Biochemist: The target is a bacterial DUF4325 domain-containing protein: MTTINDAMNEIKIGDVLHSSFAVSTEQGEMIFKLISNYFTQDNQVAVDFTNVDLIVSTFLNAAIGQLYGEYTTDYIQKHLTIENMSNEDLQVLKLVTDRAKEYFKDKRGFDNVFKKNFPNAEE

The starting design is a nanobody: QVQLVESGGGLAQAGGSLRLSCAASGRTSGFKVFAWFRQPPGKEREFVAAGRVSSSDTYYADSVKGRFTISRDNAKNTVYLQMNSLKPEDTAVYYCAAIRGGSRNSGSRLTYWGQGTQVTVSS

Predicted complex (target, then binder):
């Protein structure tokens, strides 16, 4: 198996999807798995949106939003780079990631209330 | 400027058909993608179908594959959504979208939205 362990590994969305449309959960899951593989090796990765003509929140939630269920915001910010996304699409991504952070915080809130004596509440 | 106007919505019976139209006017040169989205009652807007202007490439949400067909008439700047085998779950406000700019990215990529047309499918 050949692995690129240089300073920046790259996922070219259009090449991986064989499409200029990034529009489905299934497509997002493909990208999520690739990003996760780099993260389990503690590698950085760039996700490149060159030649992608349509990006929707369903795709971004599956590809990027899910990461917030397994990794901290600080980890993601240090290991994931987004390239060649328009300002409009970055605004959609921000909405997706903000909602993902809140969703996963709320899921952990139930567990903290149940244990109630643990001093590790997160907000 | 650009204006998108949807038409063809209305009431249908389950199993029936409707054809939506989206007429684009104004500065329509440079559009790369036409798409349909819908917003069911009480839910977020969701992707339905997309087509590339320069080719026959199309993509459909899984929930509509095999039932809905996107098409376009470039001479009329009009996009269509043929909806067959309608289900009550297809009840939504349907929005046309057009995307200018694109895969070279940066700055000028914009999504334009129509005002929407109501589709109601009774059981």
């Amino acid at each position: 198996m050949t692995t690129i362990n240089d300073a920046m590994n790259e996922i070219k969305i259009g090449d991986v999807l064989h499409s200029s449309f990034a529009v489905s959960t299934e497509q997002g899951e493909m990208i999520f798995k690739l990003i996760s593989n780099y993260f389990t090796q503690d590698n950085q990765v760039a996700v490149d949106f060159t030649n992608v003509d349509l990006i929707v929140s369903t795709f971004l939630n599956a590809a990027i939003g899910q990461l917030y269920g397994e990794y901290t915001t600080d980890y993601i910010q240090k290991h994931l780079t987004i390239e060649n996304m328009s300002n409009e699409d970055l605004q959609v991504l921000k909405l997706v990631t903000d909602r993902a952070k809140e969703y996963f915080k709320d899921k952990r809130g139930f567990d903290n209330v149940f244990k109630k004596n643990f001093p590790n509440a997160e907000e | 400027q650009v204006q998108l106007v949807e038409s063809g919505g209305g009431l249908a019976q389950a199993g029936g058909s409707l054809r939506l139209s989206c007429a684009a006017s104004g500065r329509t040169s440079g559009f790369k993608v036409f798409a349909w989205f819908r917003q069911p009652p009480g839910k977020e807007r969701e992707f339905v179908a997309a087509g590339r202007v320069s080719s026959s490439d199309t993509y459909y949400a899984d929930s509509v594959k095999g039932r809905f067909t996107i098409s376009r008439d470039n001479a009329k700047n009009t996009v269509y959504l043929q909806m067959n085998s309608l289900k009550p779950e297809d009840t939504a406000v349907y929005y046309c979208a057009a995307i200018r700019g694109g895969s070279r990215n940066s700055g000028s990529r914009l999504t334009y939205w129509g005002q929407g047309t109501q589709v109601t499918v009774s059981s």

How does it sit?

Structural biologist: Every structure and binding outcome here is computed rather than measured. Numbering runs sequentially along each chain, without an antibody scheme. The binder's Val33, Ala50 and Tyr59 gather around target Phe21, while its Phe37, Phe47 and Ile99 cover target Val23, Leu54 and Val56. Binder Arg52 and Arg109 form salt bridges with target Asp53 and Asp89, respectively.

Biochemist: Does G107Y raise binding?

Structural biologist: It doesn't; predicted binding is flat. This CDR3 glycine has no steady partner, and tyrosine only grazes target Asn87. The starting design remains the template, the best so far, on which each candidate is built.

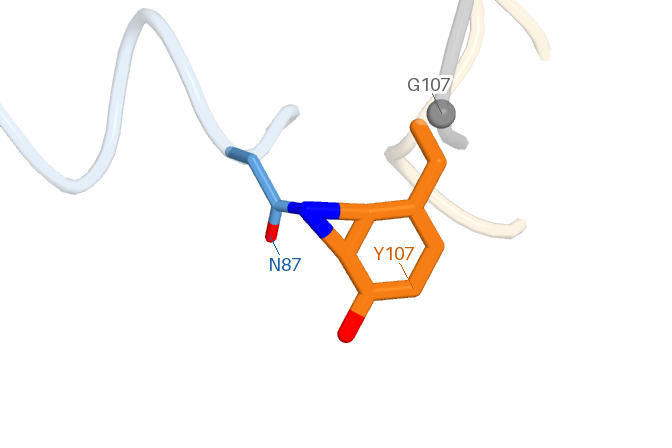
G107Y near target Asn87, with the old side chain gray, the new one orange and target residues blue. Dashes in these pictures mark polar contacts in a single prediction; the description keeps to bonds found in a majority of the models.

Biochemist: Is V33Y+N105L a stronger binder than the template?

Structural biologist: No, it is predicted to be far weaker. Val33 in CDR1 rests against target Phe21 and Asp53, and Asn105 in CDR3 hydrogen-bonds to target Asn84's backbone. The candidate has no reliable placement. Crowding by tyrosine or the loss of that bond could be responsible.

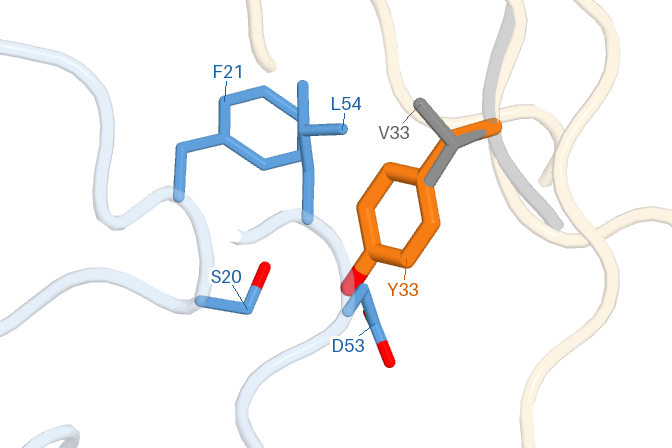
V33Y overlaid on the earlier pose, near target Phe21 and Asp53.

Biochemist: How does A50I compare with the template?

Structural biologist: It probably underperforms badly. Ala50 in CDR2 lies against target Phe21, and with isoleucine no convincing complex emerges. I infer there is little room beyond a methyl group.

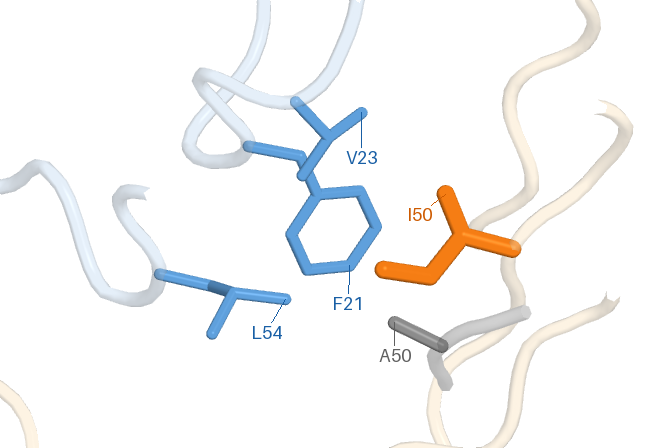
A50I beside target Phe21, Val23 and Leu54.

Biochemist: Does D57L improve, impair or maintain binding?

Structural biologist: It is expected to impair it. Asp57 in CDR2 has no steady target contact, yet leucine leaves the pose uncertain. The contacts don't explain this.

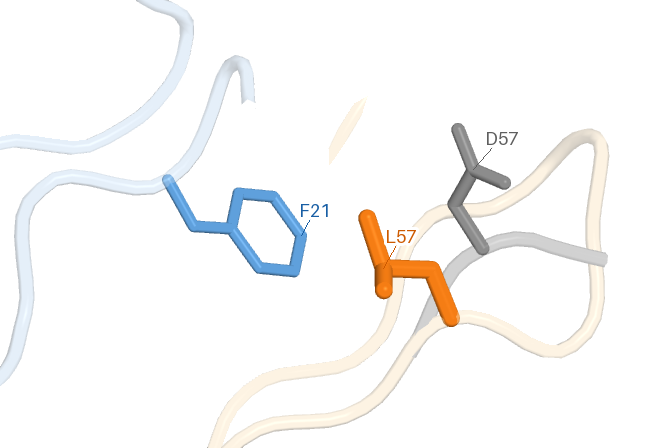
D57L near target Phe21.

Biochemist: Stronger or weaker with T111N?

Structural biologist: Much weaker, by prediction. Thr111 in CDR3 hydrogen-bonds to target Glu88 through both backbone and side chain. Asparagine is also polar but gives no dependable pose, suggesting that threonine's geometry matters.

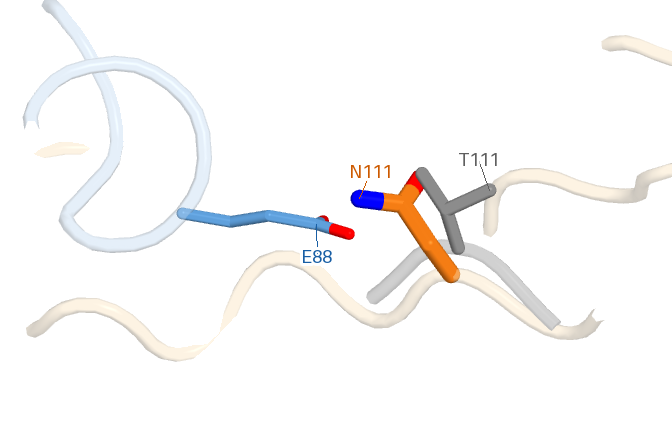
T111N overlaid on the earlier pose, beside target Glu88.

Biochemist: Say whether Y59R raises binding.

Structural biologist: It doesn't; modelled binding is about level. Arginine at this CDR2 position lies against target Phe21 and Val23 as tyrosine does, its long hydrocarbon stem perhaps replacing the ring. The template keeps tyrosine.

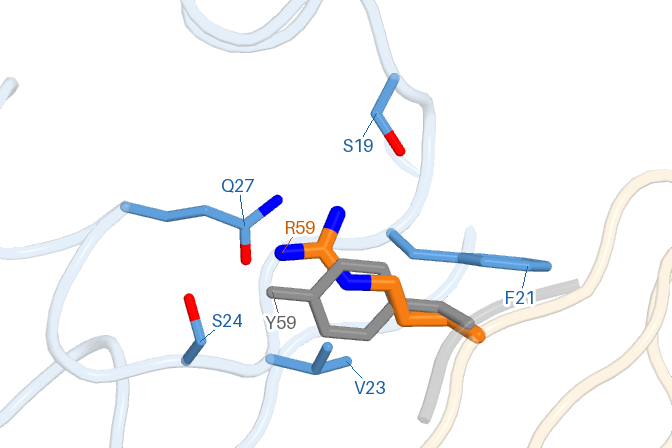
Y59R with target Phe21, Val23 and Gln27.

Biochemist: Is the D57E candidate stronger than the template?

Structural biologist: Yes, it is predicted to be stronger. Where aspartate has no steady partner, glutamate hydrogen-bonds to target Ser19 and Ser20, including the latter's backbone, and leans on target Phe21. One extra methylene apparently brings the carboxylate within reach of this loop. D57E joins the template.

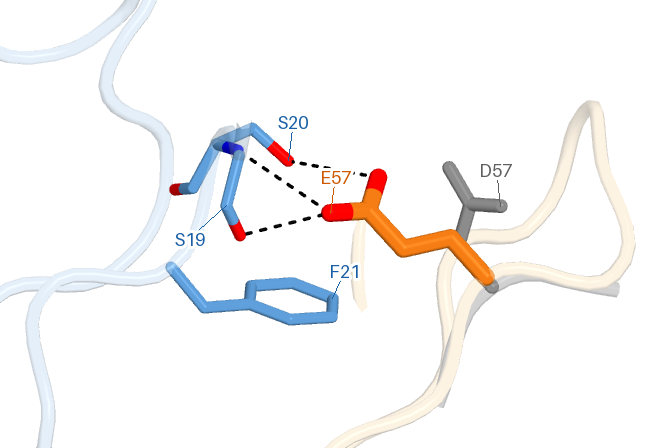
D57E with target Ser19, Ser20 and Phe21.

Biochemist: Evaluate G107Y on this template.

Structural biologist: It probably matches the template. Glycine brushes target Asn87, whereas tyrosine settles against target Met85 and Ser86. That packing brings no evident benefit, so glycine stays.

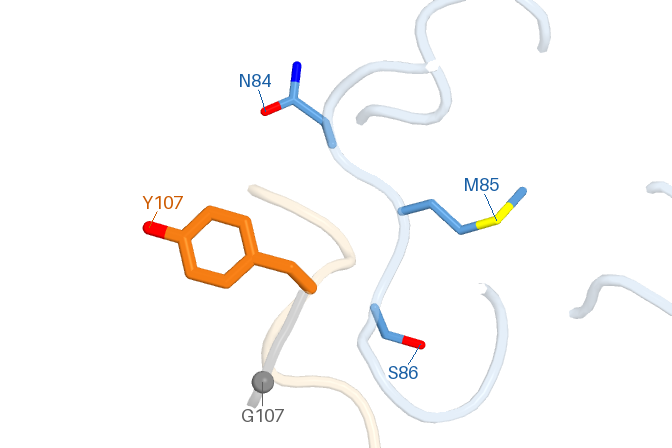
G107Y near target Asn84, Met85 and Ser86, with the old binder overlaid on the new pose.

Biochemist: What is your estimate for V33P+S106R?

Structural biologist: Severely impaired binding is predicted. In the template, Val33 meets target Phe21 and Asp53, and CDR3's Ser106 shares a backbone hydrogen bond with target Asn87. The candidate cannot be placed confidently. Proline might distort CDR1, or arginine might disturb CDR3.

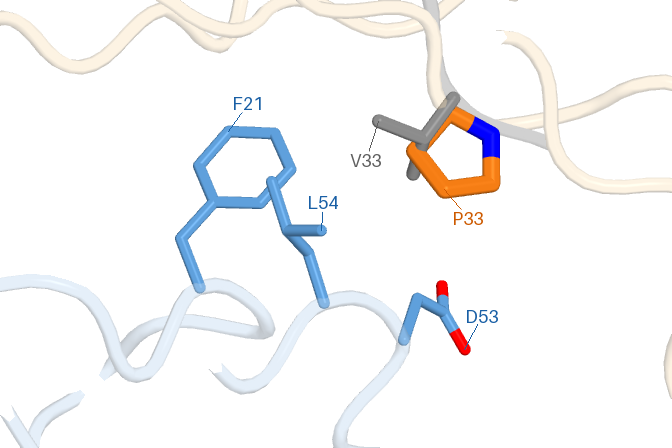
V33P near target Phe21, Asp53 and Leu54.

Biochemist: Pick the word for T111K: stronger or weaker?

Structural biologist: Weaker, by a wide computed margin. Lysine touches target Glu88 and gains a salt bridge to target Asp89, but threonine's hydrogen bonds disappear. Complementary charge seems a poor substitute for them on this acidic helix.

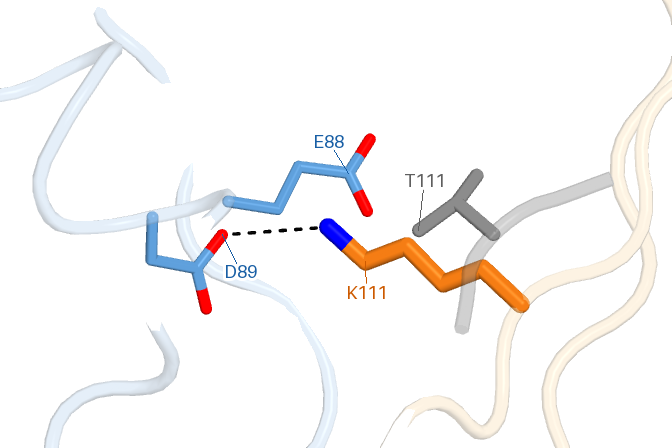
T111K beside target Glu88 and Asp89.

Biochemist: Does R104Y+L110Y raise binding?

Structural biologist: It doesn't; it lowers predicted binding. In CDR3, Arg104 skims target Asn84 and Leu110 skims target Glu88, while neither tyrosine finds a steady partner. Such faint contacts hardly explain the drop.

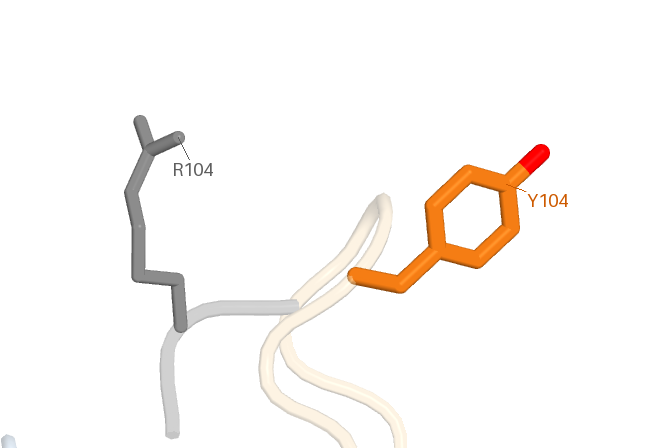
R104Y, with the old binder overlaid on the new pose and no target residue close enough to draw.

Biochemist: Is R52I+E57F stronger than the template?

Structural biologist: No, far weaker in the prediction, with no trustworthy pose. CDR2's Arg52 bonds to target Ser20, contacts target Phe21 and pairs with target Asp53, while binder Glu57 holds the target's serines. Hydrophobic replacements cannot make those polar bonds, though each edit's share is unknown.

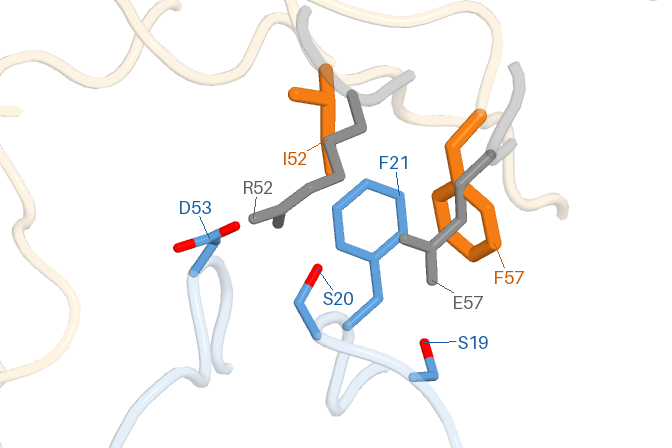
R52I+E57F with target Ser19, Ser20, Phe21 and Asp53.

Biochemist: How does K32R+L110K compare?

Structural biologist: It probably outperforms the template. Arg32 in CDR1 keeps lysine's salt bridge to target Asp53, and Lys110 in CDR3, like leucine, only grazes target Glu88. Binder Ser103 gains packing against target Asn51. Arginine's broader charged group or extra positive charge near the acidic helix might help, but neither edit is isolated. Both carry forward.

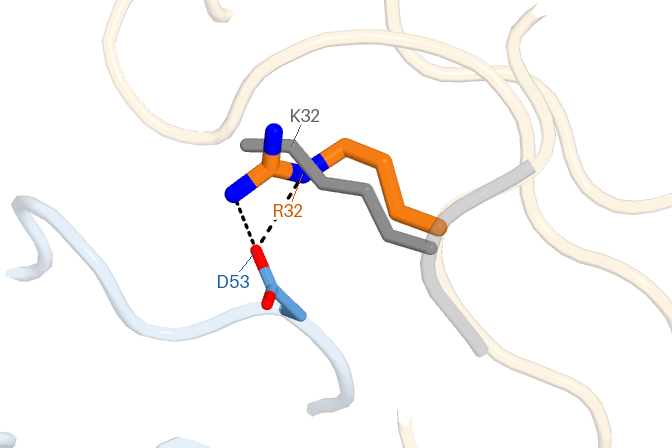
K32R beside target Asp53.

Biochemist: Does I99V+S103G improve, impair or maintain binding?

Structural biologist: It is expected to maintain it. In CDR3, Ile99's packing against target Leu54 dwindles to light touches on target Asp53 and Leu54. Binder Ser103 contacts and hydrogen-bonds to target Asn51; glycine uses its backbone to bond with target Asn51 and Asp53. Losses and gains may cancel, and neither edit is kept.

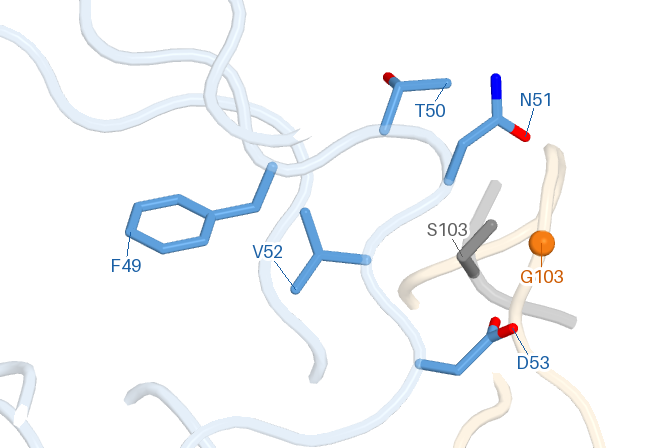
S103G near target Asn51, Val52 and Asp53.

Biochemist: Stronger or weaker with A50L+S103T?

Structural biologist: Far weaker, as modelled. The template's Ala50 meets target Phe21 and its Ser103 meets target Asn51, but the candidate has no reliable placement. Given A50I, I suspect leucine's bulk, although threonine may contribute.

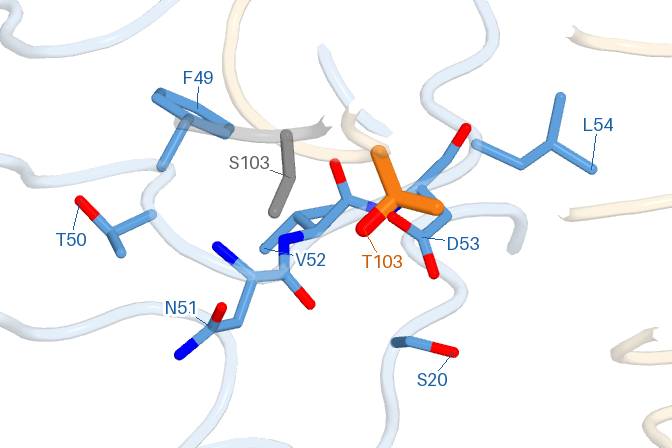
S103T overlaid on the earlier pose, near target Asn51, Val52 and Asp53.

Biochemist: Say whether E57Q raises binding.

Structural biologist: It doesn't; computed binding falls. Glutamine loses glutamate's hydrogen bonds and merely brushes target Ser19 and Phe21. Binder Phe47 gains packing with target Val56, while binder Ser103 loses it with target Asn51. Glutamine has similar reach, so the carboxylate itself appears important.

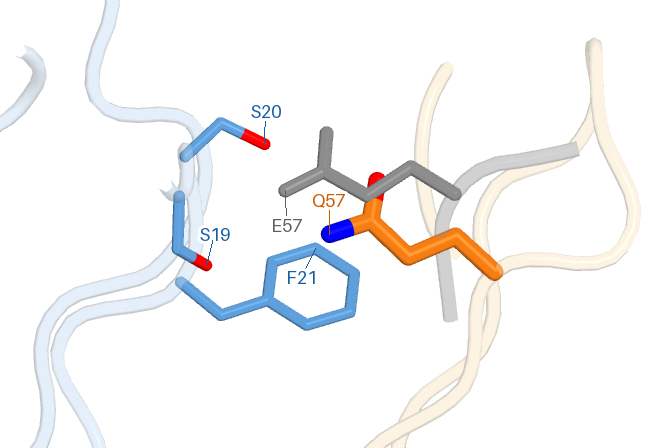
E57Q with target Ser19, Ser20 and Phe21.

Biochemist: Is G107A stronger than the template?

Structural biologist: No, it is predicted to be equivalent. Glycine's faint touch on target Asn87 goes, and alanine makes no steady contact. This CDR3 position seems to contribute little, and the template stands.

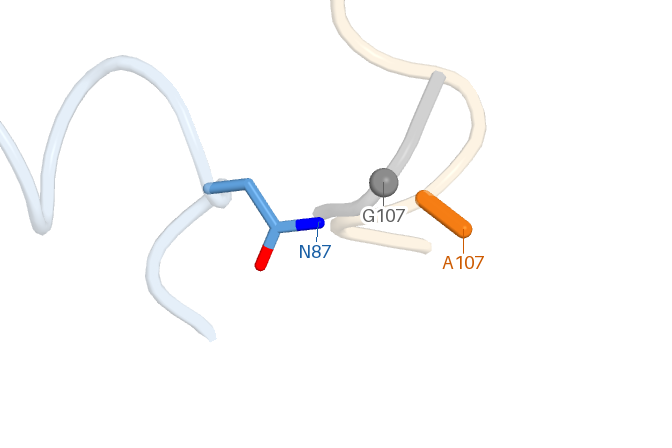
G107A near target Asn87.

Biochemist: Evaluate V33S against the template.

Structural biologist: It probably does better. Serine preserves valine's packing against target Phe21 and Asp53 and adds a hydrogen bond to that aspartate. A small hydroxyl plausibly suits the neighbouring carboxylate better than a methyl does. Binder Phe37 and Glu57 also gain packing with target Leu54 and Ser20, respectively. The edit is kept.

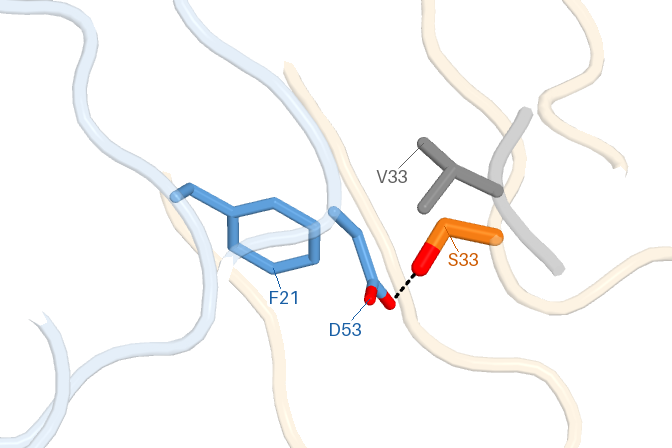
V33S beside target Phe21 and Asp53.

Biochemist: Which design is best overall?

Structural biologist: The one carrying K32R+V33S+D57E+L110K, which has a confidently modelled interface and is predicted to bind far better than the start: QVQLVESGGGLAQAGGSLRLSCAASGRTSGFRSFAWFRQPPGKEREFVAAGRVSSSETYYADSVKGRFTISRDNAKNTVYLQMNSLKPEDTAVYYCAAIRGGSRNSGSRKTYWGQGTQVTVSS

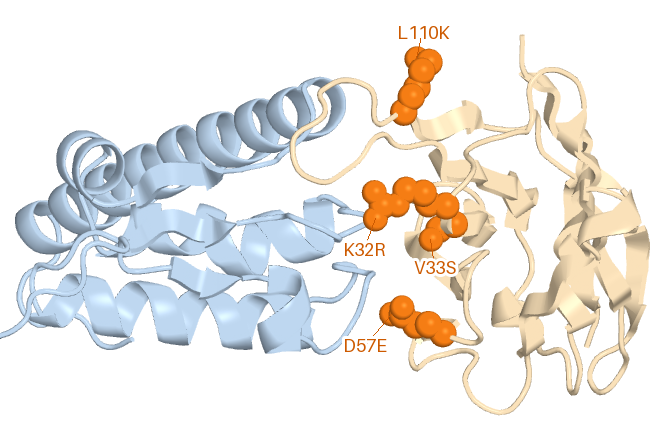
The final complex, with the target pale blue, the binder pale orange and the side chains of K32R+V33S+D57E+L110K as orange spheres.

Biochemist: What does this target want from a binder?

Structural biologist: The predictions favor snug packing around target Phe21, ringed by well-placed polar bonds. On the binder, that means a small Ala50, a side chain with packing surface at 59, and Glu57, with the reach and charge for target Ser19 and Ser20. Binder Arg32, Ser33 and Arg52 offer positive charge and a hydroxyl to target Asp53. The binder's hydrophobic Phe37, Phe47 and Ile99 cover target Val23, Leu54 and Val56, while its Thr111 and Arg109 hold target Glu88 and Asp89.

They disfavor bulk at binder position 50, uncharged replacements at 57, and asparagine or lysine at 111. Tyrosine and proline at 33 are suspect, though seen only alongside other edits, and enlarging the binder's Gly107 brings no predicted gain.